The target is a bacterial formyl transferase N-terminal domain-containing protein.

Target sequence: MILARYMQILSNKMCKDFYGKIINIHHSFLPSFKGAKPYHQAYEKGVKILGATAHYVSSELDEGPIIDQSVERVNHSKTPRDLELIGRDLESITLARAVKYHIERRIFINNSKTVIFN

Starting minibinder: SLLFGAGLSPEEFEDMLELALRGLIRLVRRREMTAEQFEAAARLFADVMTPRQRREFDEALEERKRLARQ

The two are predicted to dock like this:
Amino acid sequence: MILARYMQILSNKMCKDFYGKIINIHHSFLPSFKGAKPYHQAYEKGVKILGATAHYVSSELDEGPIIDQSVERVNHSKTPRDLELIGRDLESITLARAVKYHIERRIFINNSKTVIFN
Amino acid sequence: SLLFGAGLSPEEFEDMLELALRGLIRLVRRREMTAEQFEAAARLFADVMTPRQRREFDEALEERKRLARQ
Repeated sequence: MILARYMQILSNKMCKDFYGKIINIHHSFLPSFKGAKPYHQAYEKGVKILGATAHYVSSELDEGPIIDQSVERVNHSKTPRDLELIGRDLESITLARAVKYHIERRIFINNSKTVIFN
Repeated sequence: SLLFGAGLSPEEFEDMLELALRGLIRLVRRREMTAEQFEAAARLFADVMTPRQRREFDEALEERKRLARQ
């Protein structure tokens, strides 16, 4: 039985018990943006690259081993809505690839980094 | 086993799930996943997919199997 489930609240014990078993995704902006509407903030700042990072969750949230990353160049012709659509697409494919690698049992965690074997 | 979307509200989890499922369908249609790998993903998410999501998965799987037989 394979289970995909969410955990709304993580304890340190859960992070330890489920190490290498919880995948999360986040957008990756340069610079990073806090708060609501990160794609509007990206538009206002004029970012040239959007990104997404899939990683395992650890007891230090946001710092777990990275599984996969994707980037796409953007420019001034993109509206905030365009940036959102591109960013969501990057999140979608990056997360799917992380799931694929996990199912294939090709991911090995070594010190907070992953090695993925082909 | 795999857990998914740590620290999310139910609404955020459903959004992340939709993104993951959409991405997996794209990988299999691009032949970046085999039918067998896609079936493994379907089993992983079986308990959380809506009927619509399941139908979309099943359609993509059948399409992939048909192409593999060619």

Every structure and binding outcome here is a computed prediction, and none has been measured.

## Mutant 1: binder positions 3 and 45

We begin with phenylalanine in place of Leu3 and methionine in place of Phe45. Loop residue Leu3 lies against the target's Met7, Phe18 and Ile22, with backbone hydrogen bonds to Lys21 and Ile23. Phe45, in helix 2, touches target Val99.

Next to the starting design, this mutant is predicted to bind about equally well. Phe3 keeps the backbone bonds and trades target Met7 for the target's first three residues, while Met45 finds no steady partner. Gains and losses may cancel, and the start remains our working design.

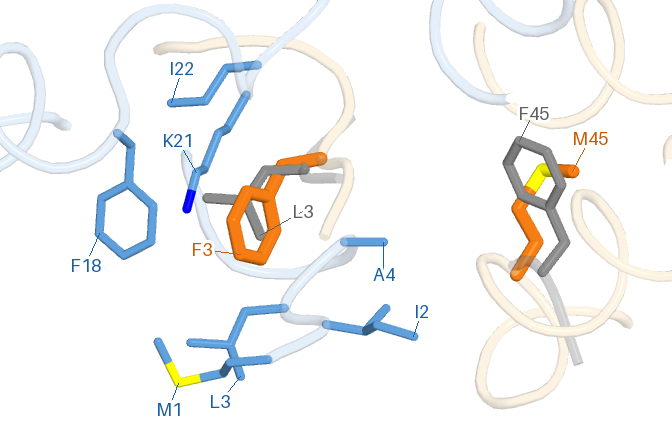
Phenylalanine in place of Leu3 and methionine in place of Phe45, with target Phe18, Lys21 and Ile22; old side chains are gray, new ones orange and target residues blue. Dashes in these pictures mark polar contacts in a single prediction; some don't hold up in repeat predictions, and the text doesn't count them.

## Mutant 2: binder positions 6 and 19

Here tyrosine goes in place of Ala6 and isoleucine in place of Leu19. Ala6, in the loop, touches target Leu10, and Leu19, in helix 1, rests on target Arg88 and Ser92.

The pair is predicted to weaken binding. Tyr6 reaches further, to target residues including Met7, Met14 and Cys15, but binder Gly7 loses its backbone bond to Met7. Ile19 exchanges Arg88 for Glu91. A bulky ring may disturb the loop, or a β-branched residue may suit the helix poorly.

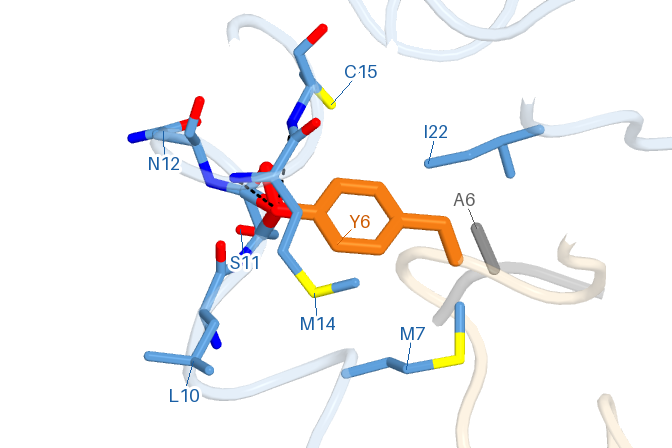
Tyrosine in place of Ala6, with target Met7, Leu10, Met14 and Cys15.

## Mutant 3: binder position 37

This mutant has serine in place of Gln37, a helix 2 residue that touches and hydrogen-bonds to target Glu104.

The replacement is modelled as favorable for binding and enters the working design. Ser37 keeps both interactions, and binder Arg30 no longer sits near the like-charged target Arg97. Serine may make the bond with less flexibility to give up, and reduced repulsion may also help.

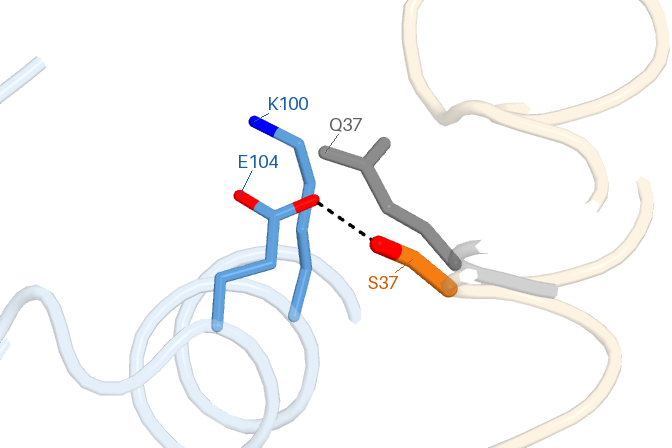
Serine in place of Gln37, with target Lys100 and Glu104.

## Mutant 4: binder position 3

Next comes isoleucine in place of Leu3, which in the working design touches the target's Leu3, Phe18 and Ile22.

Applied to this binder, the replacement is predicted to be neutral and is not kept. Ile3 exchanges target Leu3 for Arg5 and Met7, while the backbone bonds to Lys21 and Ile23 persist. Those bonds probably matter more than side-chain shape.

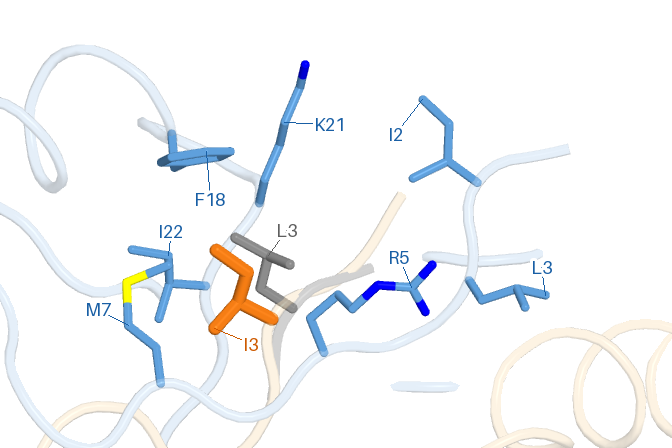
Isoleucine in place of Leu3, with target Arg5, Met7, Phe18 and Ile22.

## Mutant 5: binder position 13

Consider tyrosine in place of Phe13, which lies in helix 1 against target Ala4 and Arg5.

The mutant is expected to bind as well as the working design, which stays unchanged. Tyr13 touches target Arg5 and Tyr6. Its hydroxyl makes no hydrogen bond to the target, so it seems to add little.

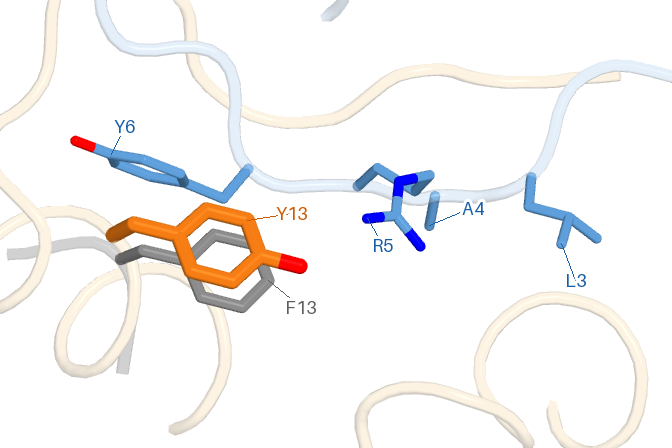
Tyrosine in place of Phe13, with target Ala4, Arg5 and Tyr6.

## Mutant 6: binder position 19

Now glutamine stands in place of Leu19, the residue resting on target Arg88 and Ser92.

Computed binding is essentially unchanged, so leucine stays. Gln19 keeps both contacts and adds a hydrogen bond to the backbone of Arg88. Elsewhere, binder Phe4 leaves target Leu95 and binder Gly7 loses its bond to target Met7, perhaps offsetting the gain.

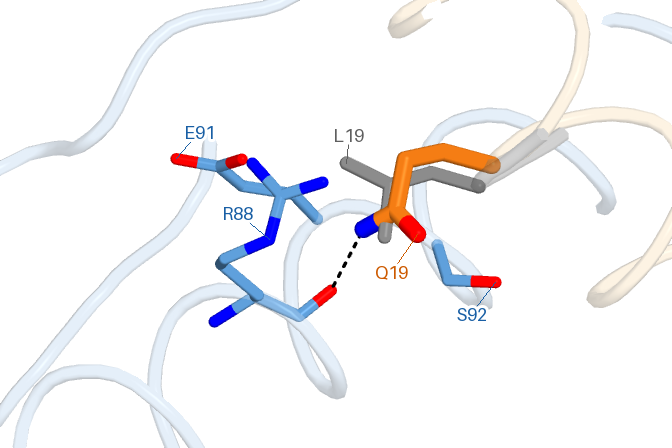
Glutamine in place of Leu19, with target Arg88, Glu91 and Ser92.

## Mutant 7: binder position 22

This mutant carries glutamate in place of Arg22, a helix 1 residue that only grazes target Ser92.

The charge reversal is predicted to be neutral for binding and is set aside. Glu22 makes the same faint contact, suggesting a position too peripheral for charge to count for much.

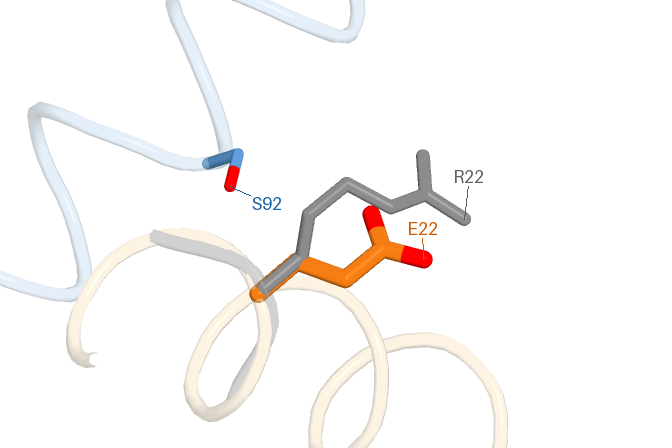
Glutamate in place of Arg22, with target Ser92.

## Mutant 8: binder positions 23 and 26

Helix 1 receives glutamate in place of Gly23 and glutamine in place of Arg26. The backbone of Gly23 hydrogen-bonds to target Ser92, and Arg26 forms a salt bridge with target Asp89.

Together they are predicted to be highly detrimental to binding, and no reliable bound arrangement emerges. Glycine may allow a close approach that a side chain blocks, while glutamine cannot form the salt bridge. This mutant cannot separate the two effects.

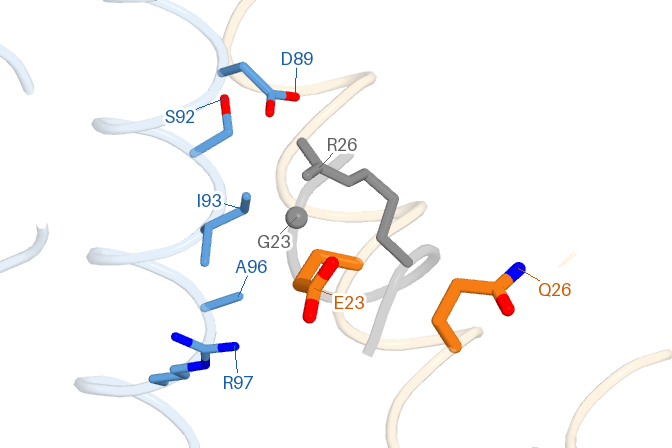
Glutamate in place of Gly23 and glutamine in place of Arg26, with target Asp89, Ser92 and Ile93.

## Mutant 9: binder positions 3 and 4

The loop takes arginine in place of Leu3 and leucine in place of Phe4. Leu3 touches the target's Leu3, Phe18 and Ile22, and Phe4 sits on target Leu95.

This mutant is predicted to bind better than the working design, and both replacements are carried forward. Arg3 keeps the backbone bonds and the Ile22 contact, while Leu4 only brushes target Ile22, Ile23, Leu95 and Val99. Binder Leu2 now touches target Lys21, binder Arg22 pairs with target Asp89, and the backbone of binder Glu32 bonds to target Lys100. Some loop contacts disappear, so the gain may reflect better seating overall. Neither replacement can be credited alone.

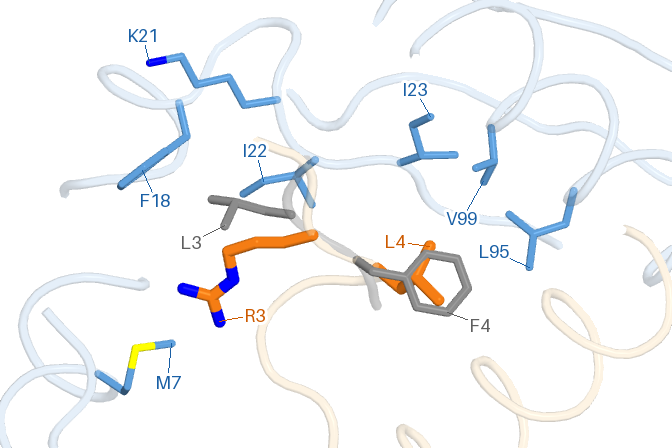
Arginine in place of Leu3 and leucine in place of Phe4, with target Lys21, Ile22, Ile23 and Leu95.

## Mutant 10: binder position 32

Here glutamine goes in place of Glu32, the loop residue whose backbone bonds to target Lys100.

Binding is predicted to stay about level, and glutamate is retained. Gln32 hardly reaches Lys100, and binder Arg22 loses its salt bridge, so neither interaction appears essential.

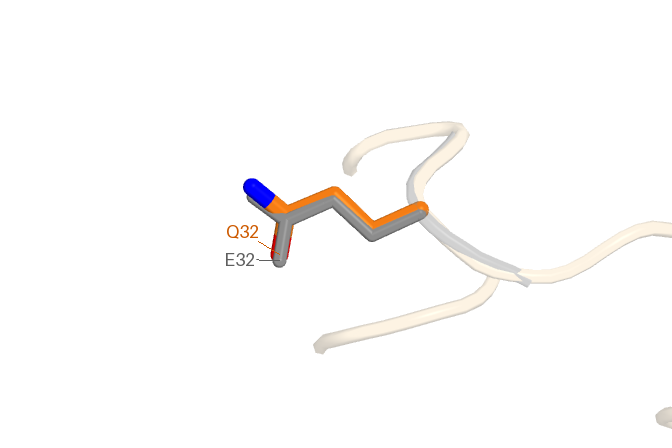
Glutamine in place of Glu32, with no target residue near enough to draw.

## Mutant 11: binder positions 6 and 16

We try leucine in place of Ala6 and phenylalanine in place of Met16. Ala6 now only skims target Ile22 and Val57, and Met16, in helix 1, touches target Ile25.

The combination is modelled as unfavorable for binding. Leu6 remains marginal, while Phe16 adds target Asn24 and Leu95. These contacts do not explain the decline.

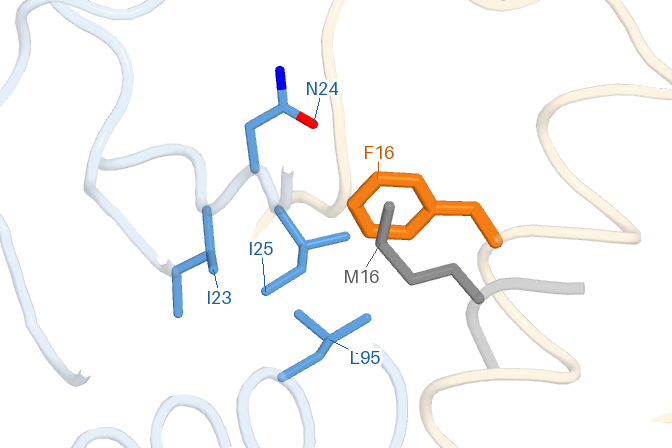
Phenylalanine in place of Met16, with target Asn24, Ile25 and Leu95.

## Mutant 12: binder positions 22 and 27

This mutant has valine in place of Arg22 and aspartate in place of Leu27. Arg22 pairs with target Asp89, and Leu27, in helix 1, nestles among target Ile93, Ala96, Arg97 and Lys100.

The pair is predicted to be very damaging to binding. The binder docks differently, with Val22 lacking a steady contact and Asp27 hydrogen-bonding to target Tyr6 and Ser92. Since position 22 tolerates glutamate, the likelier cause is a short, charged side chain where leucine covered a nonpolar patch.

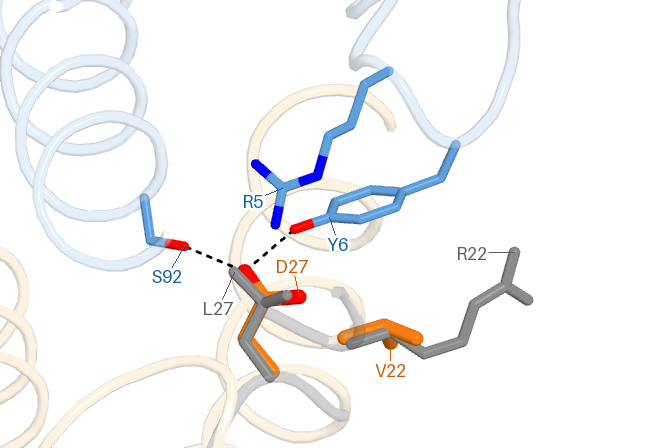
Aspartate in place of Leu27 and valine in place of Arg22, with the old binder laid onto the new pose beside target Arg5, Tyr6 and Ser92.

## Mutant 13: binder position 22

Next is histidine in place of Arg22, the salt-bridge partner of target Asp89.

The mutant is expected to bind about as well as the working design, so arginine remains. His22 loses the bridge and just grazes target Ser92. The bridge seems dispensable, perhaps because binder Arg26 also engages Asp89.

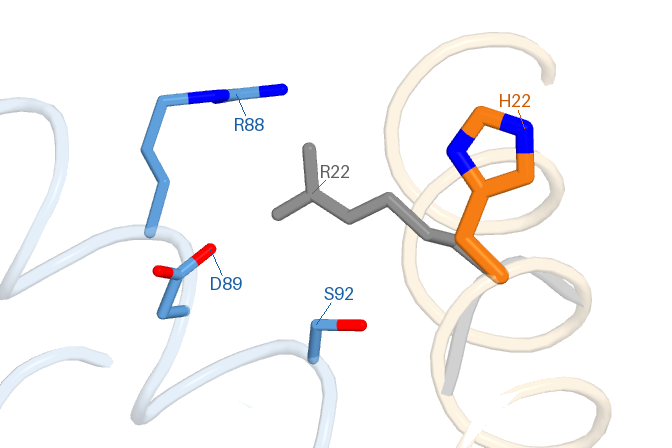
Histidine in place of Arg22, with target Arg88, Asp89 and Ser92.

## Mutant 14: binder position 23

Glutamine now stands in place of Gly23, whose backbone bonds to target Ser92.

The replacement is predicted to weaken binding severely, and the complex cannot be modelled with confidence. One uncharged replacement is enough to do this, which points to lack of room between the binder and target helices.

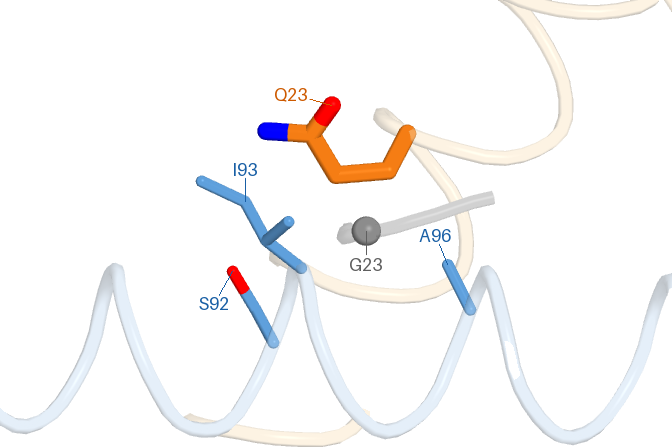
Glutamine in place of Gly23, with target Ser92, Ile93 and Ala96.

## Mutant 15: binder positions 6 and 33

Two loops change, with aspartate in place of Ala6 and tyrosine in place of Met33. Ala6 skims target Ile22 and Val57, and Met33 leans on target Lys100.

The pair is computed to be strongly unfavorable for binding. Asp6 touches Val57 and Tyr33 keeps Lys100, but binder Leu2, Arg22 and Glu32 lose interactions, and binder Arg30 again nears target Arg97. Charge beside a nonpolar residue, or the ring's bulk, may unsettle the fit.

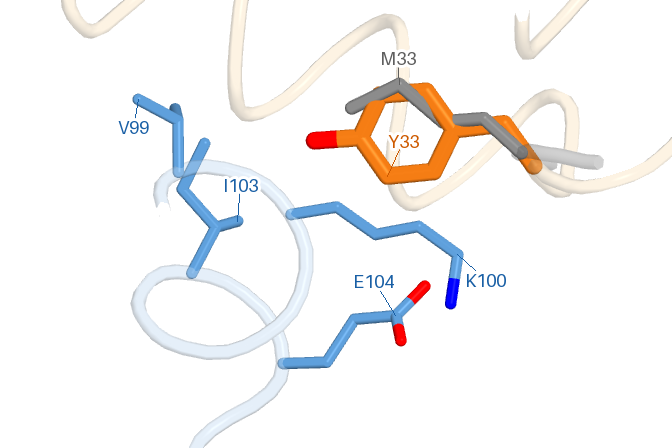
Tyrosine in place of Met33, with target Val99, Lys100, Ile103 and Glu104.

## Mutant 16: binder positions 19 and 24

Helix 1 takes phenylalanine in place of Leu19 and isoleucine in place of Leu24. Leu19 rests on target Arg88 and Ser92, and Leu24 on target Ala96 and Val99.

These replacements are predicted to harm binding greatly. Both keep their partners, but the binder shifts, and its Asp15 and Arg22 lose their salt bridges to target Arg88 and Asp89. Shape, as well as hydrophobicity, apparently matters on this face.

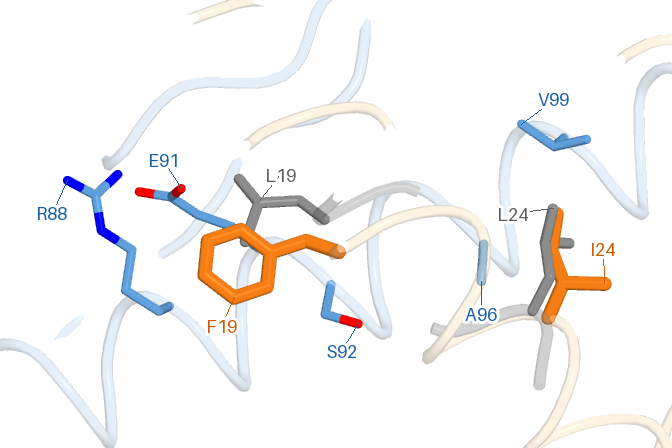
Phenylalanine in place of Leu19 and isoleucine in place of Leu24, with target Arg88, Ser92, Ala96 and Val99.

## Mutant 17: binder positions 15 and 37

Consider methionine in place of Asp15 and arginine in place of Ser37. Asp15, in helix 1, pairs with target Arg88, and Ser37 hydrogen-bonds to target Glu104.

The mutant is predicted to bind far worse than the working design. Met15 has no lasting contact, and Arg37 touches Glu104 without a hydrogen bond or salt bridge, despite their opposite charges. Losing polar anchors at both ends of the target helix is a plausible cause.

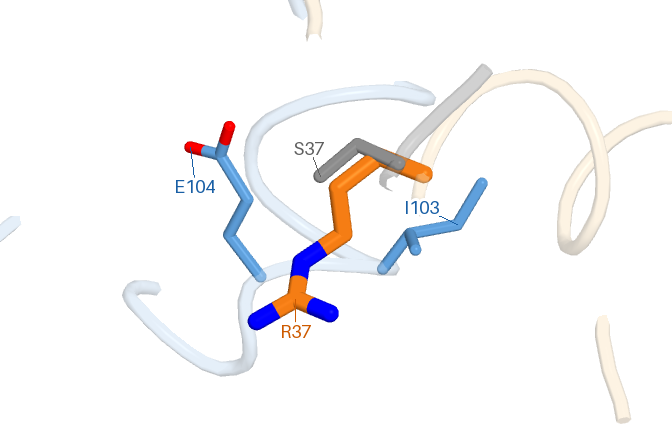
Arginine in place of Ser37, with target Ile103 and Glu104.

## Mutant 18: binder positions 20 and 27

Here valine goes in place of Ala20 and tyrosine in place of Leu27. Ala20, in helix 1, touches target Leu95, and Leu27 covers target Ile93, Ala96, Arg97 and Lys100.

The pair is predicted to weaken binding. Val20 adds target Ala96 and Val99, and Tyr27 hydrogen-bonds to Arg97 and the backbone of Ile93 but leaves Lys100. Binder Arg22 and Glu32 lose their polar links. Larger side chains may crowd an already close fit.

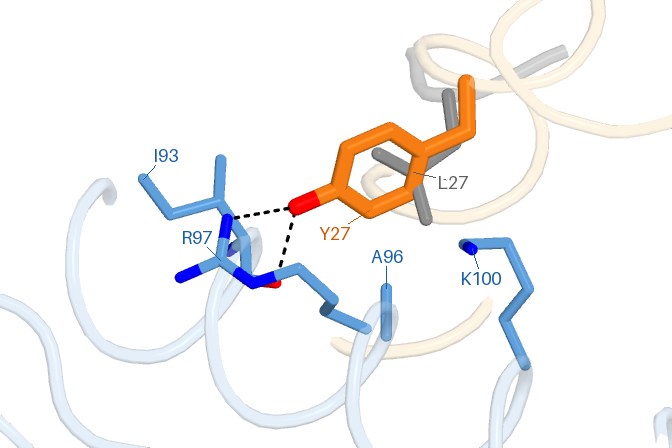
Tyrosine in place of Leu27, with target Ile93, Ala96, Arg97 and Lys100.

## Mutant 19: binder position 41

This mutant has valine in place of Ala41, a helix 2 residue in faint contact with target Ile103.

The replacement is modelled as neutral for binding and is not adopted. Val41 only brushes target Val99 and Ile103, while binder Phe45 leaves Val99 and binder Leu2 and Glu32 also lose interactions. The extra bulk seems to buy no useful packing.

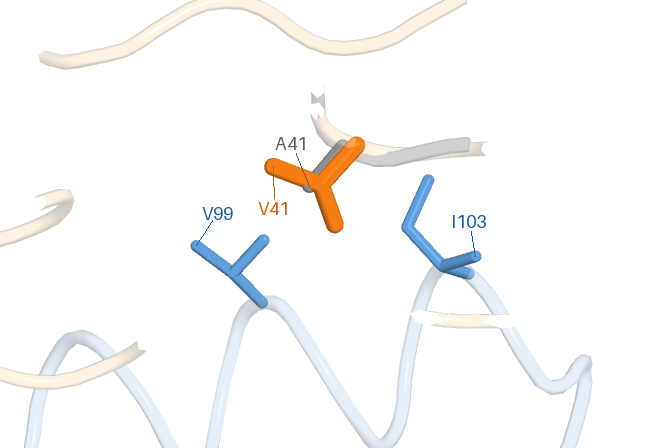
Valine in place of Ala41, with target Val99 and Ile103.

## What the predictions favor

The best design is mutant 9, carrying Arg3, Leu4 and Ser37. It is predicted to bind far better than the start, with a confidently modelled interface.

Final sequence: SLRLGAGLSPEEFEDMLELALRGLIRLVRRREMTAESFEAAARLFADVMTPRQRREFDEALEERKRLARQ

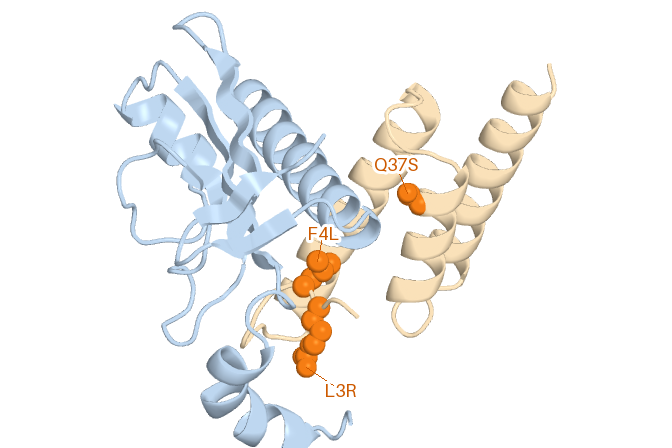
The final complex, with the target pale blue, the binder pale orange and side chains that differ from the start as orange spheres.

The predictions favor a binder helix lying close along the target helix from Arg88 to Glu104. Binder position 23 needs to stay tiny, with glycine facing target Ser92. Around it, the binder's Ala20, Leu24 and Leu27 supply modestly sized nonpolar side chains for the target's Leu95, Ala96, Val99 and Ile93. Binder position 19 accepts leucine or glutamine.

Polar partners flank this patch: binder Asp15 for target Arg88, binder Arg26 for target Asp89, and at binder position 37 a small hydrogen-bonding serine for target Glu104. The binder's N-terminal loop holds target Lys21 and Ile23 through its backbone, with varied side chains allowed at position 3. Binder positions 13, 22, 32 and 41 tolerate the single replacements tried, without predicted gain.

The clearest thing to avoid is a long side chain at binder position 23. Paired replacements also caution against enlarging Ala6, placing charge at position 27, removing the flanking polar anchors, or adding rings and β-branches to the contact face of helix 1. On this target, extra contacts alone do not mean stronger predicted binding.